# Designing a nanobody against GrlR

The target is the T3SS negative regulator GrlR from Rhizomicrobium palustre: MRDGLYRSWFKGPFAQGSSAIILLDGKAASSDPGHSYIGSFTDVDGHLHAEVQAKRHTGLRFPGAVADLDEFTIICDGPSTQESATLKGFIPEVPGVALEIRLSWVDEV

The starting nanobody, numbered sequentially rather than by an antibody scheme: EVQLVESGGGVVQPGGSLRLSCAASGSISSRVHPAWYRQAPGKQRELVALITSTGSTSSADSVKGRFTISRVNAKDTVYLQMNSLRPEDTALYYCYMFRFADDLSPDYWGQGTLVTVSS

Co-folded model of the target and the binder:
Amino acid sequence: MRDGLYRSWFKGPFAQGSSAIILLDGKAASSDPGHSYIGSFTDVDGHLHAEVQAKRHTGLRFPGAVADLDEFTIICDGPSTQESATLKGFIPEVPGVALEIRLSWVDEV
Amino acid sequence: EVQLVESGGGVVQPGGSLRLSCAASGSISSRVHPAWYRQAPGKQRELVALITSTGSTSSADSVKGRFTISRVNAKDTVYLQMNSLRPEDTALYYCYMFRFADDLSPDYWGQGTLVTVSS
């Protein structure tokens, strides 16, 4: 995975959507209206592994088993190229929540 | 097709120690993320500790410094070392294994092993 700005698409049991993610120097960063997402990634032999901490940054609480948490963890793994990845993820704090995440490179940062 | 078997639970006094084990009864990919969960009566199941396939570990705040998750290299065995046990640690403890995207098998729960901390 080259460094840069990525478009992400995600699908979980309760929602799907897209966002922007920055991958830079082994760090991953993103935000949505409820949480910031700061983590690390490794890419070895076409396999991307990421460990991300989500932290609430708003006083508003959104309904849902994940969206109502102040903090949670996302662990994701999957095949990667230089400019894309297809990942499966999970949230250990909420067992049974499985995520699909797809990354596509957009631009340099 | 793959079953997880927890063991090592029992009755122990406050301040005591126990070591839980989780073994798979079939072939398991080395690309899993083992975890321990616990559930006390009338409460929700909660994460206790996680070890990722890369060796990173994390644990719940309530057990930090007291519980340690580990795994044996090239084995499908995961351990939870529990020290300085407290009555609030009384629960049914479950092993769980999260999988990579290229695994076809579903996530796995064991049957659980009971830990009772009482004087």
């Amino acid at each position: 995975m080259r460094d840069g700005l990525y478009r992400s698409w995600f699908k979980g049991p309760f929602a799907q959507g897209s966002s922007a993610i920055i991958l830079l120097d082994g760090k991953a960063a993103s935000s949505d209206p409820g949480h910031s997402y700061i983590g690390s990634f490794t890419d070895v032999d076409g396999h991307l592994h990421a460990e991300v901490q989500a932290k609430r940054h708003t006083g508003l609480r959104f309904p849902g088993a994940v969206a109502d948490l102040d903090e949670f963890t996302i662990i994701c793994d999957g095949p990667s190229t230089q400019e894309s990845a297809t990942l499966k993820g999970f949230i250990p704090e909420v067992p049974g929540v499985a995520l699909e995440i797809r990354l596509s490179w957009v631009d340099e940062v | 097709e793959v079953q997880l078997v927890e063991s090592g639970g029992g009755v122990v006094q406050p301040g005591g120690s126990l070591r839980l084990s989780c073994a798979a009864s079939g072939s398991i990919s080395s690309r899993v993320h083992p975890a321990w969960y616990r559930q006390a009566p009338g409460k929700q199941r909660e994460l206790v500790a996680l070890i990722t396939s890369t060796g990173s570990t994390s644990s719940a705040d309530s057990v930090k410094g007291r519980f340690t998750i580990s795994r044996v290299n090239a084995k499908d065995t995961v351990y939870l070392q529990m020290n300085s046990l407290r009555p609030e640690d009384t629960a049914l403890y479950y092993c769980y294994m999260f999988r990579f995207a290229d695994d076809l098998s579903p996530d796995y729960w064991g049957q659980g092993t009971l830990v009772t901390v009482s004087s």

All structures and binding changes here are computational predictions, not experimental observations.

1. The binder substitution T52H ranked worse than the starting design. In CDR2, T52 had rested against the target's E51 and hydrogen-bonded to it. The variant could not be placed reliably, but a bulky ring may fit poorly where a small hydroxyl side chain served.

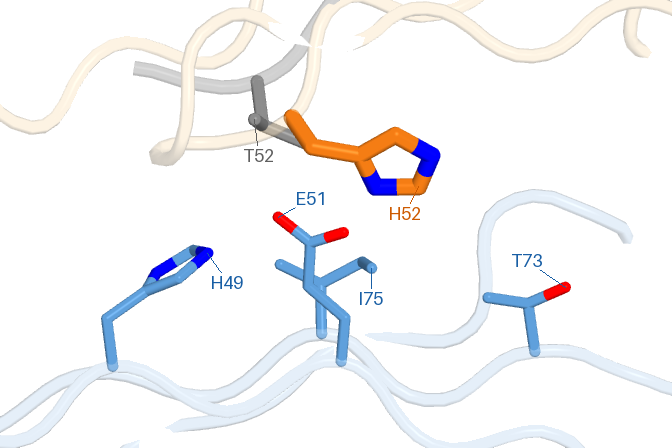
T52H overlaid on the earlier pose near target H49, E51, T73 and I75, with the old side chain gray, the new one orange and target residues blue. Only one of the repeated predictions is pictured each time, with dashes for its possible hydrogen bonds; the text goes by what most predictions agree on, which may be fewer bonds.

2. With T52D, predicted affinity fell. The binding pose was uncertain, though the chemistry suggests a cause: aspartate replaced a hydrogen-bond donor with a negative charge beside the target's acidic E51.

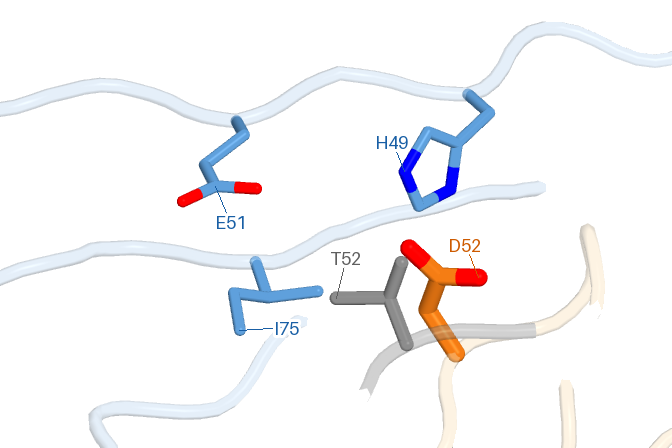
T52D with target H49, E51 and I75.

3. Combining R31Y with T52D was predicted to weaken binding. R31, in CDR1, had only grazed the target's H47. With no dependable pose, and T52D already unfavorable alone, this step said little about tyrosine.

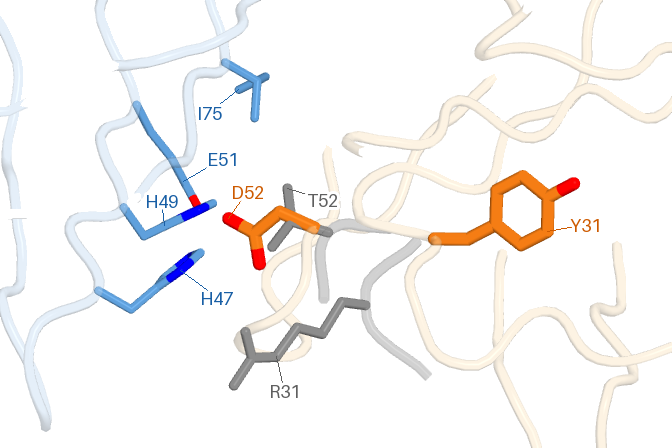
R31Y and T52D overlaid on the earlier pose, with target H47, H49, E51 and I75.

4. The pair S53P and F98W ranked worse. S53 in CDR2 had brushed the target's H49, while F98 in CDR3 lay against its F90 and P92. Proline might have distorted CDR2, but the pose was unresolved and neither substitution could be singled out. The starting design remained the running best.

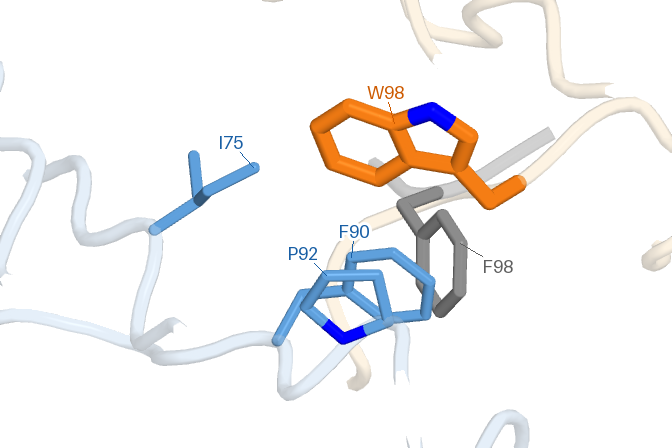
F98W with target I75, F90 and P92.

5. Predicted affinity rose with T54Q and S58K, both in CDR2. Q54 kept threonine's contact with the target's H49 but gave up its hydrogen bond to E51. Where S58 had made no lasting contact, the longer lysine reached the target's T73 and hydrogen-bonded to its Q53. That reach may have helped, although the substitutions were not tested separately. Both entered the running best.

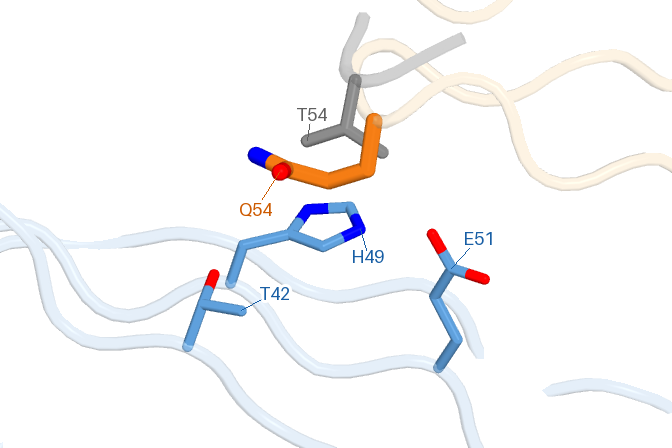
T54Q with target T42, H49 and E51.

6. K58W together with F100H lowered predicted affinity. Tryptophan still touched the target's Q53 and T73, but without lysine's hydrogen bond. In CDR3, F100 had nestled against the target's H47, D77 and G78, whereas the smaller, more polar histidine held no stable contact. Either loss could have mattered, and neither substitution was kept.

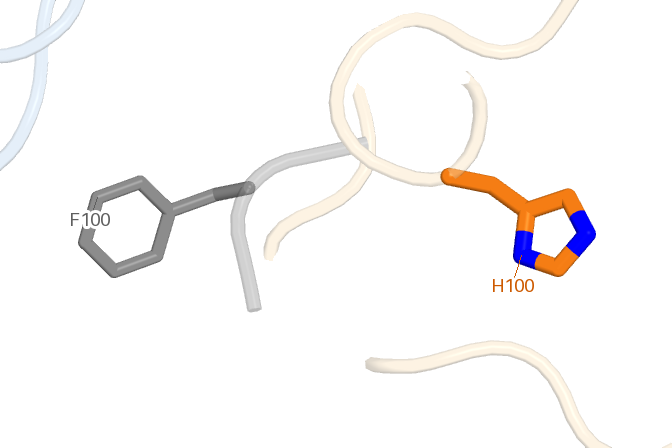
F100H, with the old binder overlaid on the new pose and no target residue near enough to draw.

7. A101S ranked better and joined the running best. Neither alanine nor serine at this CDR3 position engaged the target consistently in this comparison, so the contacts did not explain the gain.

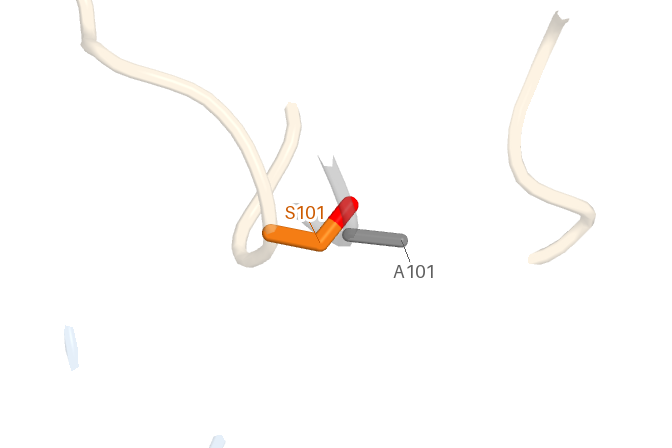
A101S, with no target residue near enough to draw.

8. Predicted affinity fell sharply with Q54F and S56R. Phenylalanine spread from the target's H49 onto A50 and E51, and arginine replaced serine's hydrogen bond to E51 with a salt bridge. However, the binder's T52 lost both its hydrogen bond and its packing with E51. The two large CDR2 side chains may have crowded out an interaction worth more than those they added.

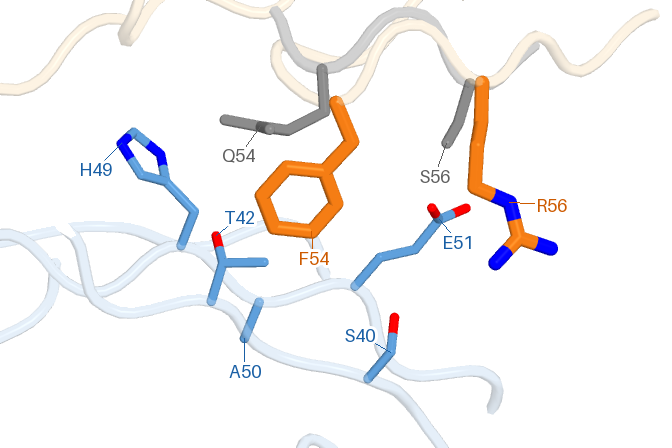
Q54F and S56R with target S40, T42, H49, A50 and E51.

9. F100Y left predicted affinity about unchanged. Tyrosine preserved the ring's contacts with the target's H47, D77 and G78 and also reached P79. The extra hydroxyl seemed tolerated without adding much, and the running best kept phenylalanine.

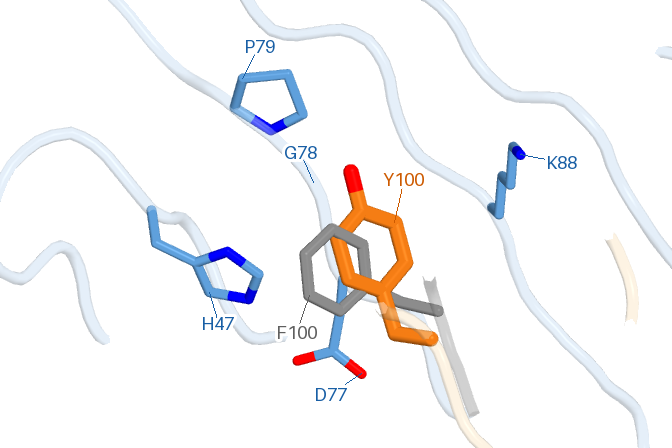
F100Y with target H47, D77, G78, P79 and K88.

10. S56G was predicted to weaken binding. Removing the serine side chain erased its hydrogen bond to the target's E51, leaving no persistent contact. That bond was probably useful, though glycine may also have loosened the loop.

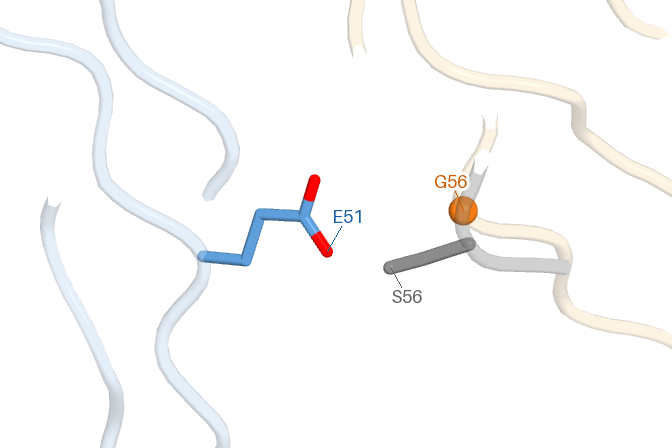
S56G with target E51.

11. The CDR1 substitutions R31H and H33V ranked about level with the running best. H31 still touched the target's H47 but lacked the hydrogen bond arginine had made in the running best. V33 retained contact with the target's F90 while losing I75 and the hydrogen bond to D77. Meanwhile, the binder's L50 and F100 both picked up I75, and F100 exchanged G78 for C76. This repacking may have offset the losses. The pair was not carried forward.

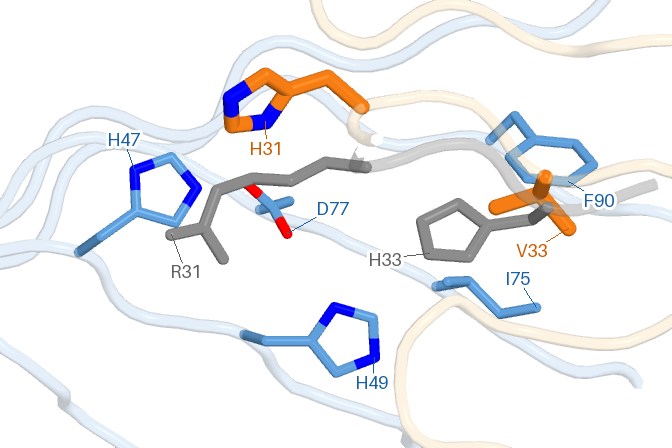
R31H and H33V with target H47, H49, I75, D77 and F90.

12. S56K ranked worse. Although its charge complemented the target's E51, lysine only skimmed that residue and S40, and serine's hydrogen bond vanished. The binder's K58 also lost a salt bridge it had been making to the target's E93. Together with the arginine and glycine variants, this suggested that a short, well-placed donor suits position 56 better than a long positive side chain or none.

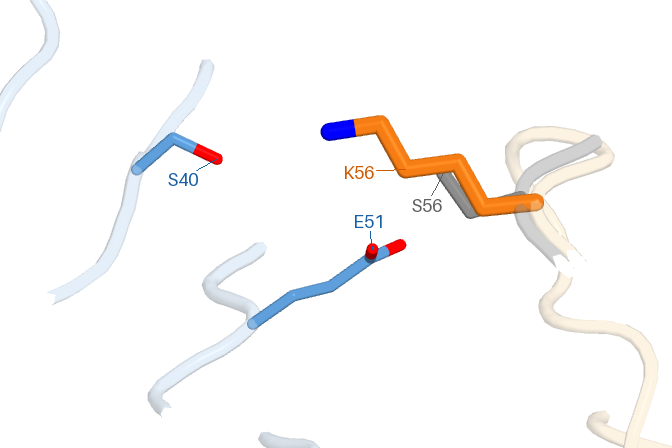
S56K with target S40 and E51.

13. L50I with F98W was predicted to strengthen binding, and both entered the running best. In CDR2, isoleucine added the target's F90 to leucine's contact with P92. Tryptophan's broader ring covered the target's K88, G89 and F90, where phenylalanine had been touching only F90. Elsewhere, the binder's Y37 met P92, L47 met E93, and K58 regained its hydrogen bond to Q53. Wider coverage of the target strand was a plausible benefit, which would point to proline as the problem in step 4.

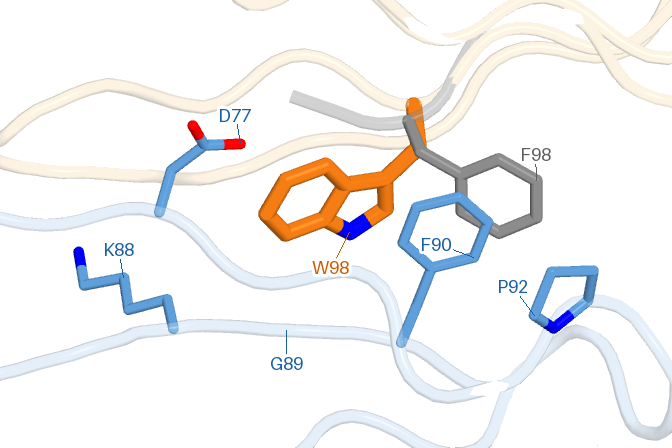
F98W with target D77, K88, G89, F90 and P92.

14. Predicted affinity rose with I50L and F100Y, giving a new running best. The restored leucine touched the target's I75 and P92 instead of F90 and P92. Tyrosine matched phenylalanine's contacts with the target's H47, D77, G78 and K88, while the binder's W98 extended to D77. Hydrogen bonds from the binder's K58 to T73 and from its D103 backbone to K88 disappeared. Since F100Y had been neutral earlier, the gain might reflect leucine's return or a better fit of tyrosine alongside W98.

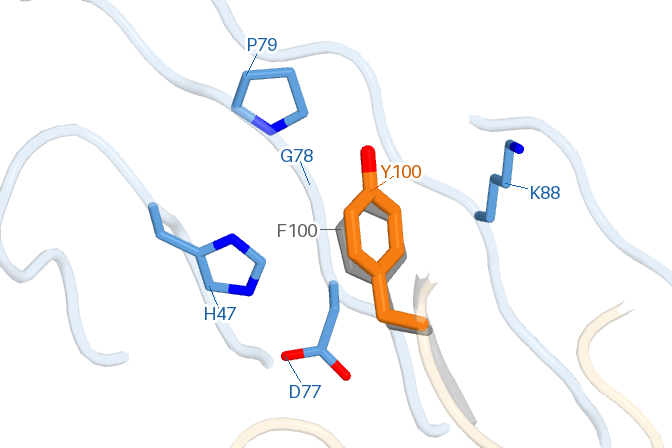
F100Y with target H47, D77, G78, P79 and K88.

15. Q54V and W98A ranked far worse. Valine maintained glutamine's contact with the target's H49, but alanine touched only F90, abandoning D77, K88 and G89. The target's K88 also lost its contact with the binder's Y100 and its hydrogen bond to the D102 backbone. Removing the large ring was the likelier cause, as it may have supported the surrounding CDR3, though valine's share was not isolated.

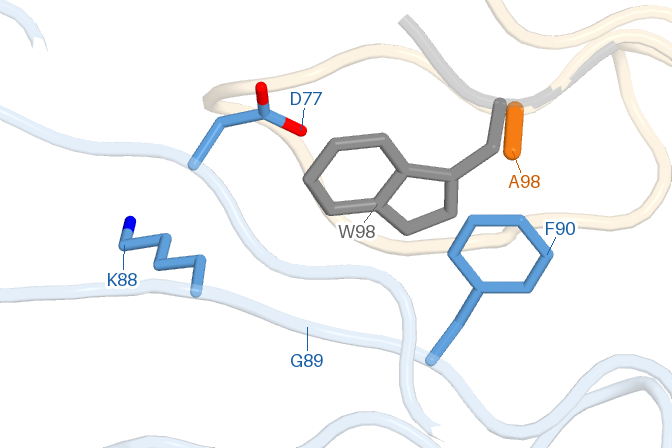
W98A with target D77, K88, G89 and F90.

16. With L50Y and Y96F, predicted affinity fell. Y50 retained the target's I75 and P92 and added packing and a hydrogen bond with T73, while the binder's T52 gained I75. In CDR3, F96 met the target's F90 as tyrosine had. The contacts did not account for the decline; a cramped ring at 50 or the missing hydroxyl at 96 might have been responsible.

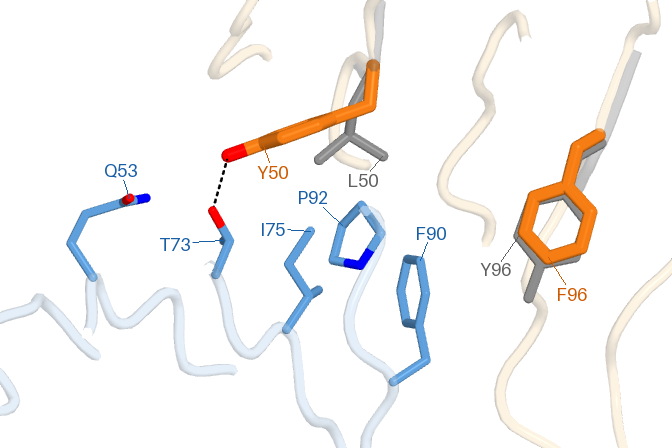
L50Y and Y96F with target Q53, T73, I75, F90 and P92.

The overall best came from step 14 and carried T54Q, S58K, F98W, F100Y and A101S. It ranked far better than the start, with a confidently predicted interface.

Its sequence: EVQLVESGGGVVQPGGSLRLSCAASGSISSRVHPAWYRQAPGKQRELVALITSQGSTKSADSVKGRFTISRVNAKDTVYLQMNSLRPEDTALYYCYMWRYSDDLSPDYWGQGTLVTVSS

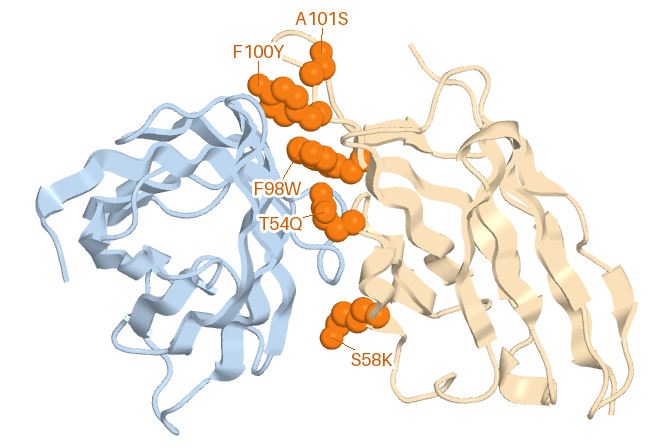
The final complex, with the target pale blue, the binder pale orange and side chains that differ from the start as orange spheres.

For this target, the predictions favor large aromatic side chains in CDR3: W98 across the target's D77 and K88 through F90, and tyrosine or phenylalanine at 100 against its H47, D77 and G78. The backbone at binder positions 101 and 102 adds hydrogen bonds to K88. The target's hydrophobic I75, F90, P92 and P95 suit the binder's L47, L50, Y96, W109 and Y37, which also hydrogen-bonds to the P92 backbone. The binder's H33 links this patch to D77, but appeared replaceable.

At the target's E51, the predictions favor small hydroxyl donors, T52 and S56, with the binder's Q54 alongside on H49. Lysine at 58 made no steady contact in the final model, so its role is less certain. They argue against histidine or aspartate at 52 and glycine or long positive side chains at 56. On the evidence of paired substitutions, they also discourage shrinking the rings at 98 and 100 or adding bulk at 50 and 54.